Target, an archaeal toxin or possibly one domain of it: MITWKNKPLIPDHNRNADGEMVELGLEIYQVIELLETGAEISRRKKGIIEKWCHRGQSIYIVAVEDYEDYWLIRHVGKIRATKDKLKIMRGEHHA

Starting antibody Fv: VH: QVQLVQSGAEVKKPGASVKLSCKASGYTFTKYLIHWVRQAPGQSLEWLGWIEPKYGIIQYSQKFQDRVTITRDTSARTSYMELSSLRSGDTAVYFCARDEGGRLPGILIYWGKGTLVTVSS VL: DIQMTQSPDSLAVSLGERATINCKSSQSLYSSSFKGNRLAWYQQKPGQPPKVLIYWASDRLSGVPDRFSASGSGTDFTLTISSLQAADVAVYYCHQFSLLSQTFGQGTKVEIK

In silico complex, binder last:
Amino acid sequence: MITWKNKPLIPDHNRNADGEMVELGLEIYQVIELLETGAEISRRKKGIIEKWCHRGQSIYIVAVEDYEDYWLIRHVGKIRATKDKLKIMRGEHHA
Amino acid sequence: QVQLVQSGAEVKKPGASVKLSCKASGYTFTKYLIHWVRQAPGQSLEWLGWIEPKYGIIQYSQKFQDRVTITRDTSARTSYMELSSLRSGDTAVYFCARDEGGRLPGILIYWGKGTLVTVSS
Amino acid sequence: DIQMTQSPDSLAVSLGERATINCKSSQSLYSSSFKGNRLAWYQQKPGQPPKVLIYWASDRLSGVPDRFSASGSGTDFTLTISSLQAADVAVYYCHQFSLLSQTFGQGTKVEIK
Repeated sequence: MITWKNKPLIPDHNRNADGEMVELGLEIYQVIELLETGAEISRRKKGIIEKWCHRGQSIYIVAVEDYEDYWLIRHVGKIRATKDKLKIMRGEHHA
Repeated sequence: QVQLVQSGAEVKKPGASVKLSCKASGYTFTKYLIHWVRQAPGQSLEWLGWIEPKYGIIQYSQKFQDRVTITRDTSARTSYMELSSLRSGDTAVYFCARDEGGRLPGILIYWGKGTLVTVSS
Repeated sequence: DIQMTQSPDSLAVSLGERATINCKSSQSLYSSSFKGNRLAWYQQKPGQPPKVLIYWASDRLSGVPDRFSASGSGTDFTLTISSLQAADVAVYYCHQFSLLSQTFGQGTKVEIK
């Protein structure tokens, strides 16, 4: 399975998404796992999905943009799992 | 000076498999998709699939998905296409082409010269 | 899969006259993300790979002569050669370029009458 929601994921080779994936040691299948398991964070820009995944003392972040026939991976990141950040995750996904 | 250099012509019998190569030069291999497209004599172009070379992301044509395998070797800057269970209708010129990406996803400007595969009994 | 149907299958046009090729898709090719139609036109001469002329339905690739123009939206598209030259004798293909699947029309052979 090389797709998420029946569309392929392509890293943005013209932004730093490739560098971010290398720094975090993430392969495509792991990005898909983060997208499948993460809490969706509200975004203002239509067509962008941002997911936060709590893992130990960290939150992994994945942002993808919907181009209708594929997803563009815009950003992957890792931040410290503070109480404020965890509150954001829980509030956005309990509805 | 983007170049896609394809392997030489092949003659195969029905039921065999063929594996073709496409070696890229003049650009960063891992930054662009490679498409495989074939053309039977006197016929239109048929898309077989594409590969994203860095992570090995693949999309196959629905028609060919059970017989085609697209791979790459990033250290060799080469994509491969293997077609199994060959039949006479698979006689064609097989092209590789580079996807421009960005604002032009799916647009194929740079093509290999093609490899003729002949399937005959 | 999106079906692409060209008309006519072949076309004979006198030098200097207009050649018109039509292409229809079974589904709309419009992309709201790109604000354009995912339709390209390719030229192919014998023994050569295809060469893209037009992308996004109407945008001419750099180096393509002004006599090539194209229009259309949704499901109906047209390639026009305003004044046919000998160098324009070729087969022309329309192409939908979604990353989910690629489809070429069956081709239109353009000849000198």

The site takes in helical residues Asp18, Met21, Val22 and Ile28, strand residues Leu9 to Pro11 and Asp66, and loop residues including Met1, Pro8, His13, Asn14 and Tyr67 to Tyr70. Target residues have no prefix, while H: and L: mark the antibody's heavy and light chains, each numbered sequentially. All structures and binding effects here are computed, and none has been tested by experiment. The starting Fv, which has no reliable docked position, is the current lead until a variant outperforms it.

The first variant combines L:F34H in CDR-L1 with L:L99P in CDR-L3 and is predicted to be deleterious. Histidine makes one ring more polar, and proline restricts the other loop's backbone. Neither parent nor variant settles on the target, so no particular contact can be blamed.

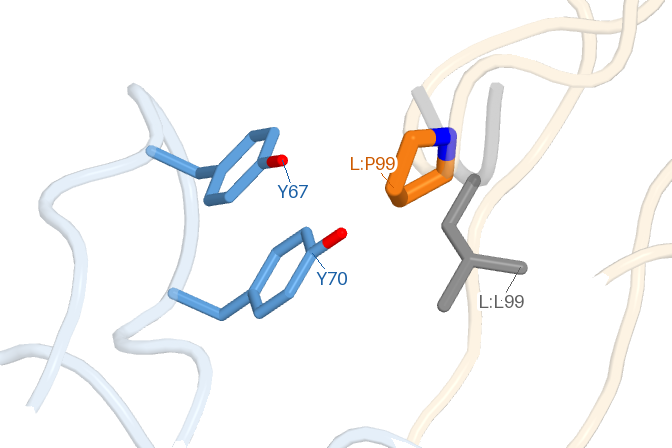
L:L99P near Tyr67 and Tyr70, with the old binder laid onto the new pose; in close-ups the old side chain is gray, the new one orange and target residues blue. Dashes in these pictures mark polar contacts in a single prediction; only those that persist from model to model count as bonds in the text.

Pairing H:K31W in CDR-H1 with L:S98H in CDR-L3 gives a predicted loss. Bulky rings replace a flexible positive side chain and a small hydroxyl, and the binding mode remains undefined.

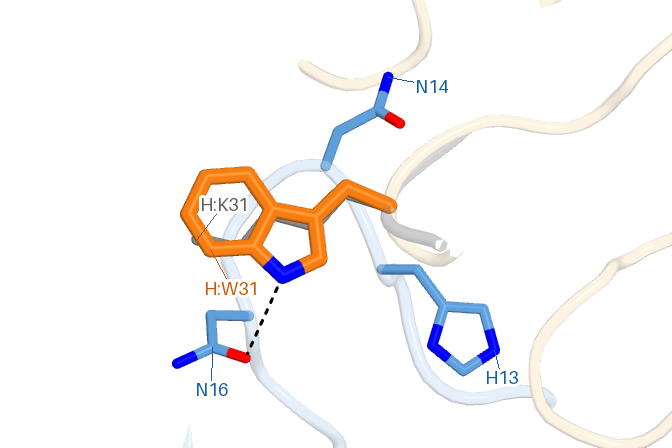
H:K31W with His13, Asn14 and Asn16, the old binder superposed on the new pose.

With H:Y55R in CDR-H2 and L:S33P in CDR-L1, the Fv is a poorer predicted binder. The target has many acidic residues, but adding an arginine alongside this loop-stiffening proline does not anchor the antibody.

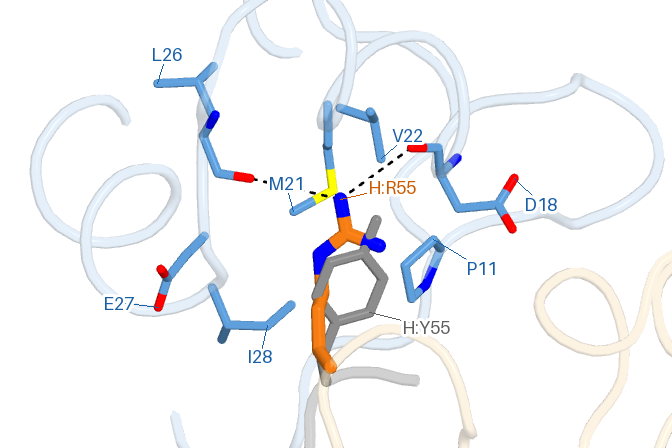
H:Y55R with Pro11, Asp18, Met21, Val22 and Leu26 to Ile28.

Two CDR-L1 swaps, L:S31E and L:F34Y, have a negative predicted effect. Glutamate could be unwelcome near the acidic Glu68 and Asp69, although the placement is too uncertain to establish that or to judge the tyrosine.

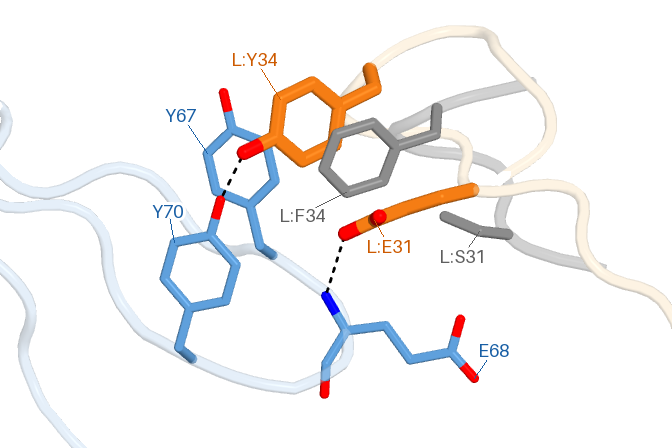
L:F34Y and L:S31E with Tyr67, Glu68 and Tyr70.

H:Y55V alone is predicted to be deleterious. Trading the aromatic ring for a short, branched hydrophobic group leaves the Fv without a dependable pose.

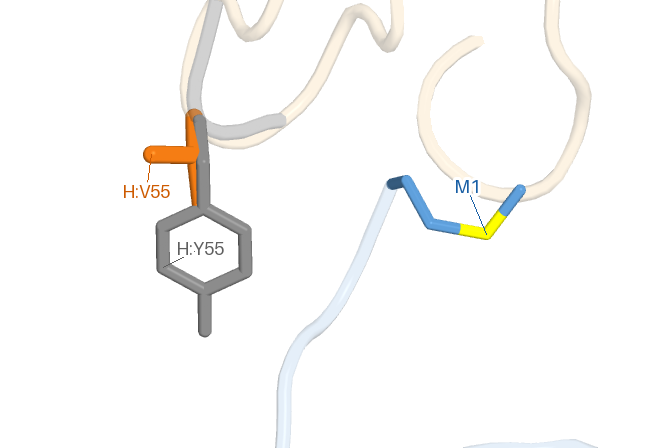
H:Y55V and Met1, with the old binder overlaid on the new pose.

For H:G102D in CDR-H3 together with L:S32T in CDR-L1, the prediction is a loss. The swaps replace a flexible glycine with an acid and add a methyl beside a hydroxyl. There are no trustworthy contacts to explain the result.

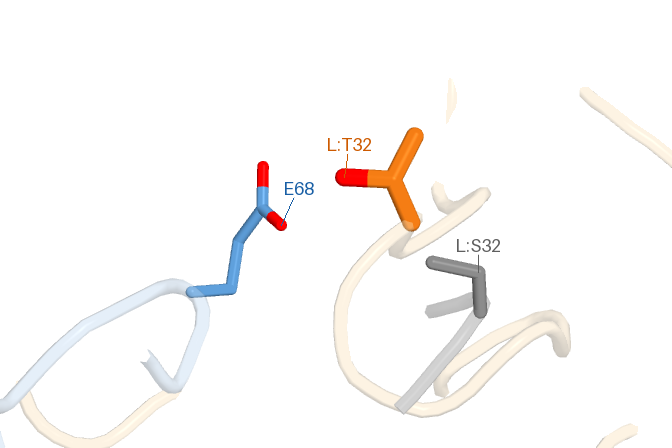
L:S32T beside Glu68.

The variant carrying L:S31K and L:L99H is a poorer predicted binder. It adds a positive charge to CDR-L1 and a polar ring to CDR-L3, and its position on the target stays unresolved.

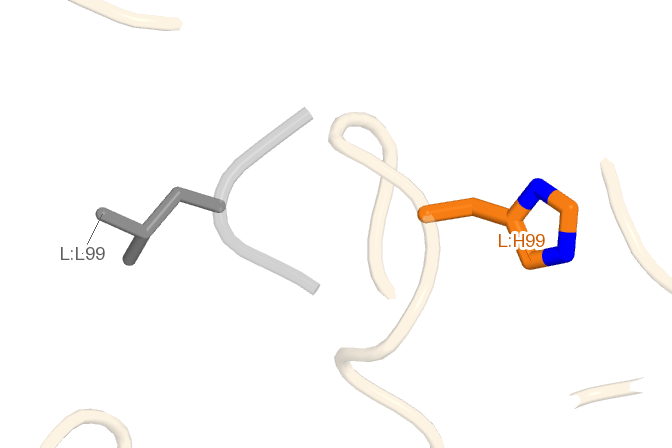
L:L99H, with the old binder laid onto the new pose and no target residue near enough to draw.

L:S32G with L:F34M has a negative predicted effect. CDR-L1 gives up a hydroxyl and an aromatic ring for more flexible residues, with no clear docking before or after.

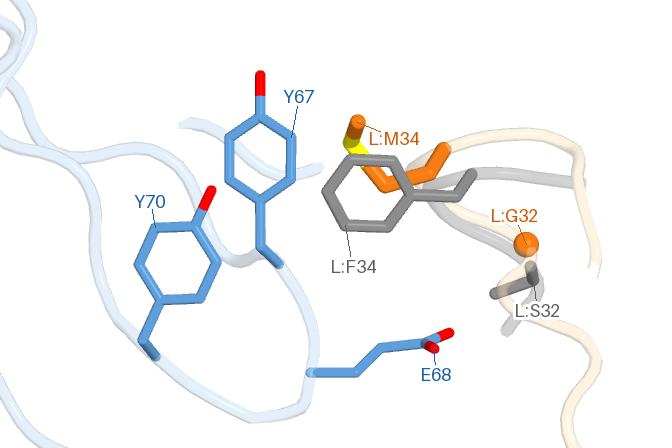
L:F34M and L:S32G with Tyr67, Glu68 and Tyr70.

H:Y55F, on its own, produces a large predicted gain. The Fv now adopts a well-defined pose, with H:Phe55 nestled against Pro11, Asp18, Met21 and Val22. The only chemical difference is the loss of tyrosine's hydroxyl, which would probably be costly to bury in this mostly nonpolar patch. The earlier swaps fit that reading: valine is likely too short to fill the space, and arginine, though tried only with a second swap, is charged. This variant becomes the current lead.

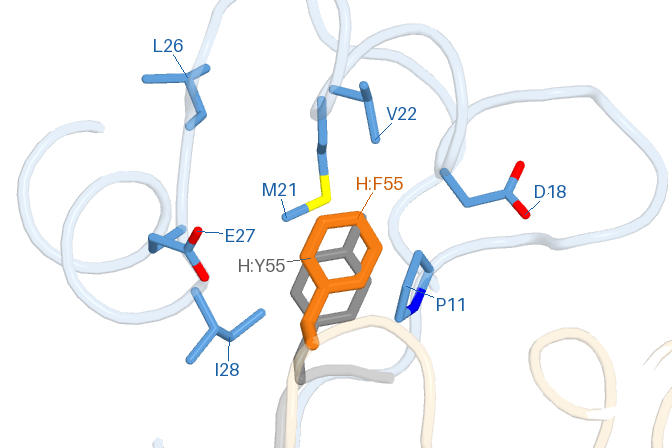
H:Y55F among Pro11, Asp18, Met21, Val22 and Leu26 to Ile28.

Adding H:K31D and L:S98Y is predicted to be strongly deleterious. In the current lead, H:Lys31 lies against His13 and forms a salt bridge with Asp18, while L:Ser98 hydrogen-bonds to Asp69. The variant loses its defined pose altogether. Reversing the charge opposite Asp18 is a plausible cause, but the much larger tyrosine may also be disruptive.

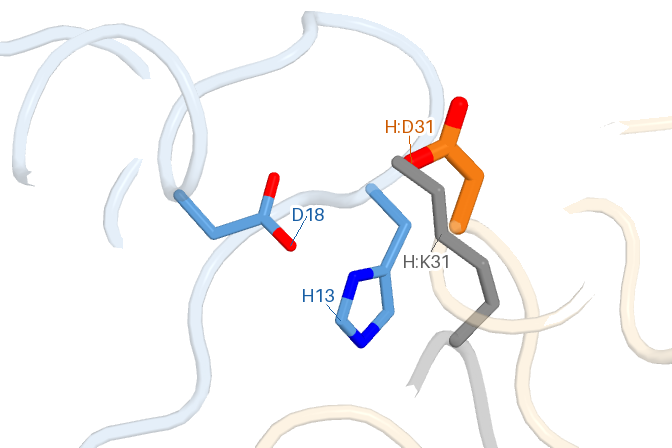
H:K31D with His13 and Asp18.

When H:E52D accompanies the reversion H:F55Y, the modelled interface deteriorates sharply. H:Glu52 hydrogen-bonds to His13 in the current lead, and aspartate, one carbon shorter, may not reach. Tyrosine meanwhile returns a hydroxyl to the patch around Met21. The docking becomes unreliable again, as in every earlier design with H:Tyr55, so the reversion alone could account for the result.

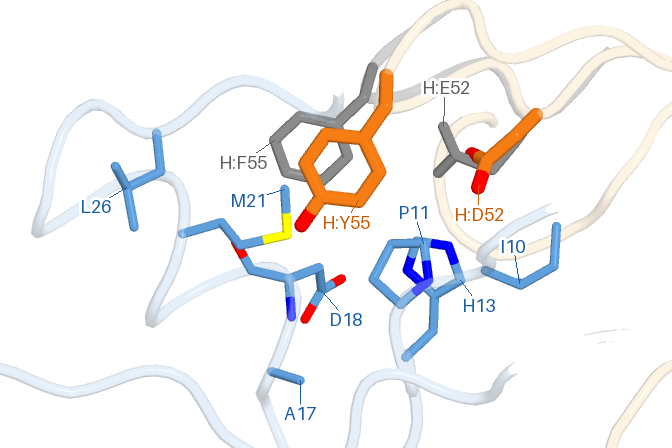
H:F55Y and H:E52D with Ile10, Pro11, His13, Ala17, Asp18, Met21 and Leu26, the variant laid onto the earlier design's pose.

L:S32A and L:L100I together bring a large predicted loss. L:Ser32 hydrogen-bonds to Glu68 through both backbone and side chain, whereas alanine keeps only the backbone bond. Position L:100 in CDR-L3 rests against Asp69 as either leucine or isoleucine. Elsewhere, L:Ser33 gains contact with Glu68 and H:Pro105 loses contact with Tyr70. The missing hydroxyl is the most evident cost, since a carboxylate benefits from hydrogen-bond donors, but isoleucine's different branching could contribute.

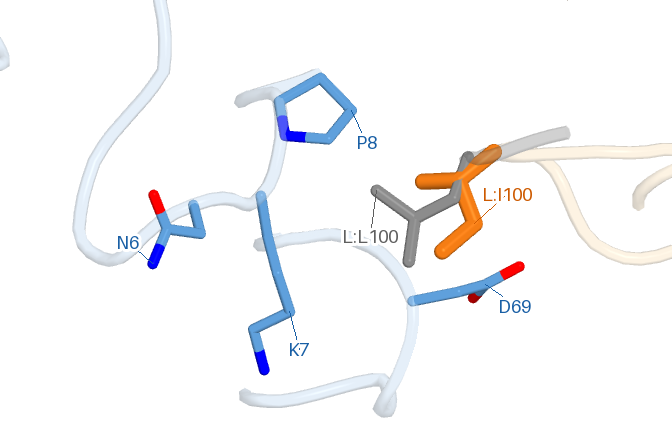
L:L100I with Asn6, Lys7, Pro8 and Asp69.

The combination of H:K54Q in CDR-H2 and L:F34H is predicted to be beneficial. Glutamine, like the lysine before it, only grazes His13 and Val22, and histidine takes over phenylalanine's packing against Tyr67. L:Ser33 even loses a hydrogen bond to the Asp66 backbone, so the contacts do not explain the gain. L:F34H also appeared in the first variant, with a different partner and before H:Phe55, and neither result isolates its effect. Both swaps enter the current lead.

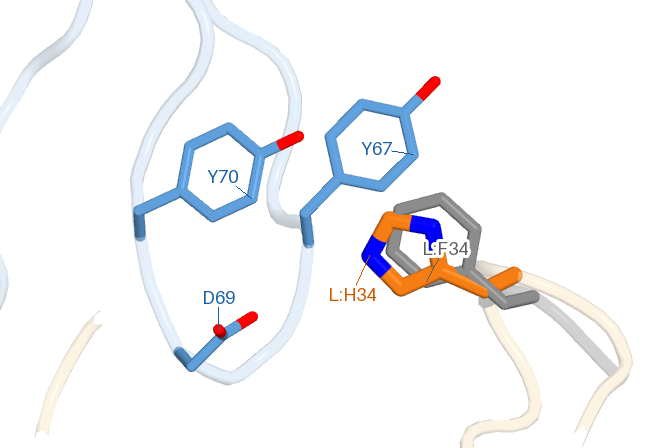
L:F34H with Tyr67, Asp69 and Tyr70.

With H:D99T and H:P105L, both in CDR-H3, the modelled interface improves. H:Pro105 makes only marginal contact with Tyr70, while the longer leucine packs against it. Position H:99 has no consistent contact as either residue, so any effect of removing its charge is probably indirect. Better nonpolar packing may outweigh the accompanying loss of the hydrogen bond between L:Ser98 and Asp69, though the two swaps cannot be judged separately. Both are carried forward.

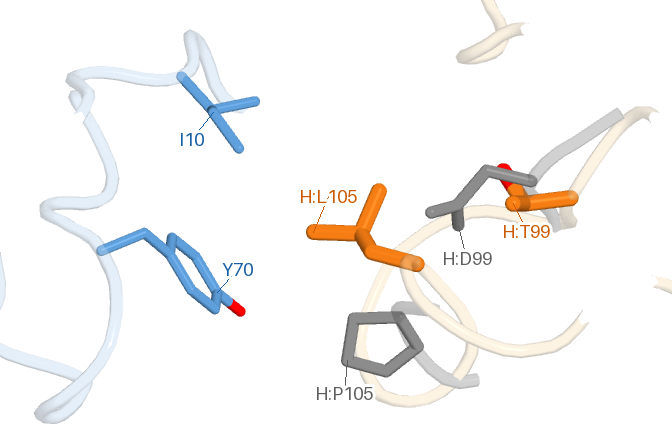
H:P105L and H:D99T with Ile10 and Tyr70.

H:G101L in CDR-H3 plus L:L61A in CDR-L2 yields a better predicted binder. Glycine has no lasting contact with the target, but leucine reaches His13 and Asn14. Even these polar residues offer surfaces for packing, such as the face of the histidine ring. Position L:61 makes no regular contact before or after, which makes H:Leu101 the likelier contributor, although it is not tried alone. The pair joins the current lead.

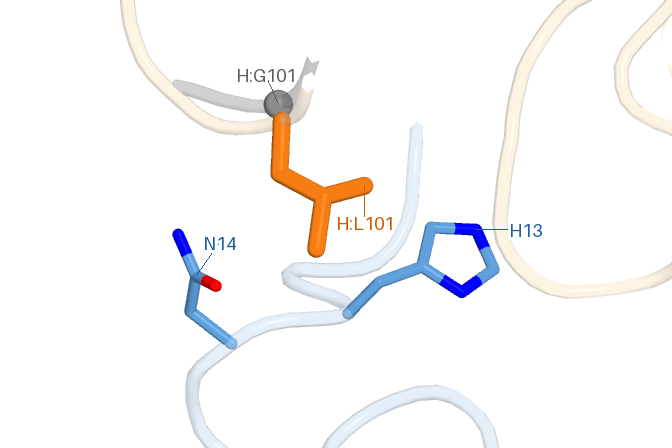
H:G101L with His13 and Asn14.

For H:K31D with L:S31Y, the predicted effect is strongly negative. H:Lys31 loses its salt bridge and its contact with His13, and the new aspartate sits close to Asp18, where the two charges should repel. L:Tyr31 lies against Glu68 and Asp69 but lacks serine's hydrogen bond to Glu68, and the neighbouring L:Ser32 loses its side-chain bond to Glu68 too. H:Gln54 also loses contact with Val22. New packing of H:Ile57 on Pro11 and H:Gln59 on Met1 does not compensate, which suggests that added surface is a poor substitute for well-matched polar partners here.

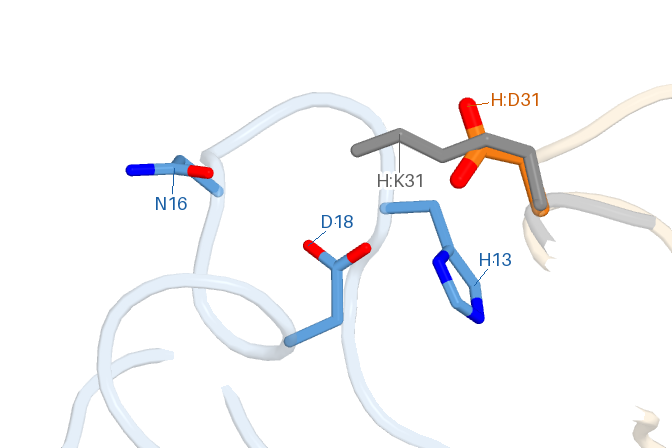
H:K31D with His13, Asn16 and Asp18.

The best design overall carries H:K54Q, H:Y55F, H:D99T, H:G101L, H:P105L, L:F34H and L:L61A. It is a far better predicted binder than the start and has a confidently modelled interface.

Final sequence: VH: QVQLVQSGAEVKKPGASVKLSCKASGYTFTKYLIHWVRQAPGQSLEWLGWIEPQFGIIQYSQKFQDRVTITRDTSARTSYMELSSLRSGDTAVYFCARTELGRLLGILIYWGKGTLVTVSS VL: DIQMTQSPDSLAVSLGERATINCKSSQSLYSSSHKGNRLAWYQQKPGQPPKVLIYWASDRASGVPDRFSASGSGTDFTLTISSLQAADVAVYYCHQFSLLSQTFGQGTKVEIK

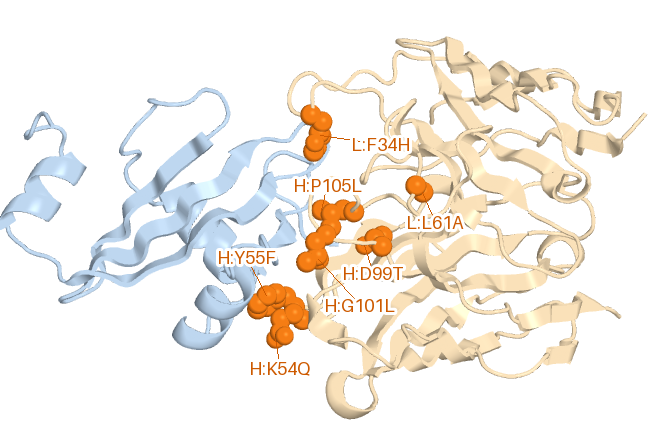
The final complex, with the target pale blue, the binder pale orange and side chains that differ from the start shown as orange spheres.

The predictions favor a binder that covers this target's nonpolar patches and supplies complementary partners for its acids. The clearest preference is phenylalanine at H:55, against Pro11, Asp18, Met21 and Val22, since it is the only beneficial swap tested alone. Around it, H:Trp50 packs on Pro8 and Ile10, H:Ile57 on Ile28, H:Gln54 on Val22 and the framework residue H:Tyr60 on Met1. In CDR-H3, the models favor designs with leucine at H:101 to reach His13 and Asn14, and at H:105 to cover Ile10 and Tyr70.

On the polar side, the favored arrangement keeps a positive H:Lys31 opposite Asp18 and H:Glu52 hydrogen-bonded to His13. The light chain holds the loop from Tyr67 to Tyr70. Small hydroxyl side chains at L:31, L:32 and L:33 hydrogen-bond to Glu68, and L:Arg38 forms salt bridges with Glu68 and Asp69 while also bonding to the Tyr67 backbone. L:His34 packs on Tyr67 and L:Leu100 on Asp69, and L:Leu99 combines contact with Tyr70 and a backbone hydrogen bond to Asp69.

The predictions argue against tyrosine or valine at H:55. On the weaker evidence of paired swaps, they also disfavor an acid at H:31 and replacing the serines at L:31 and L:32 with residues that give up their hydrogen bonds to Glu68.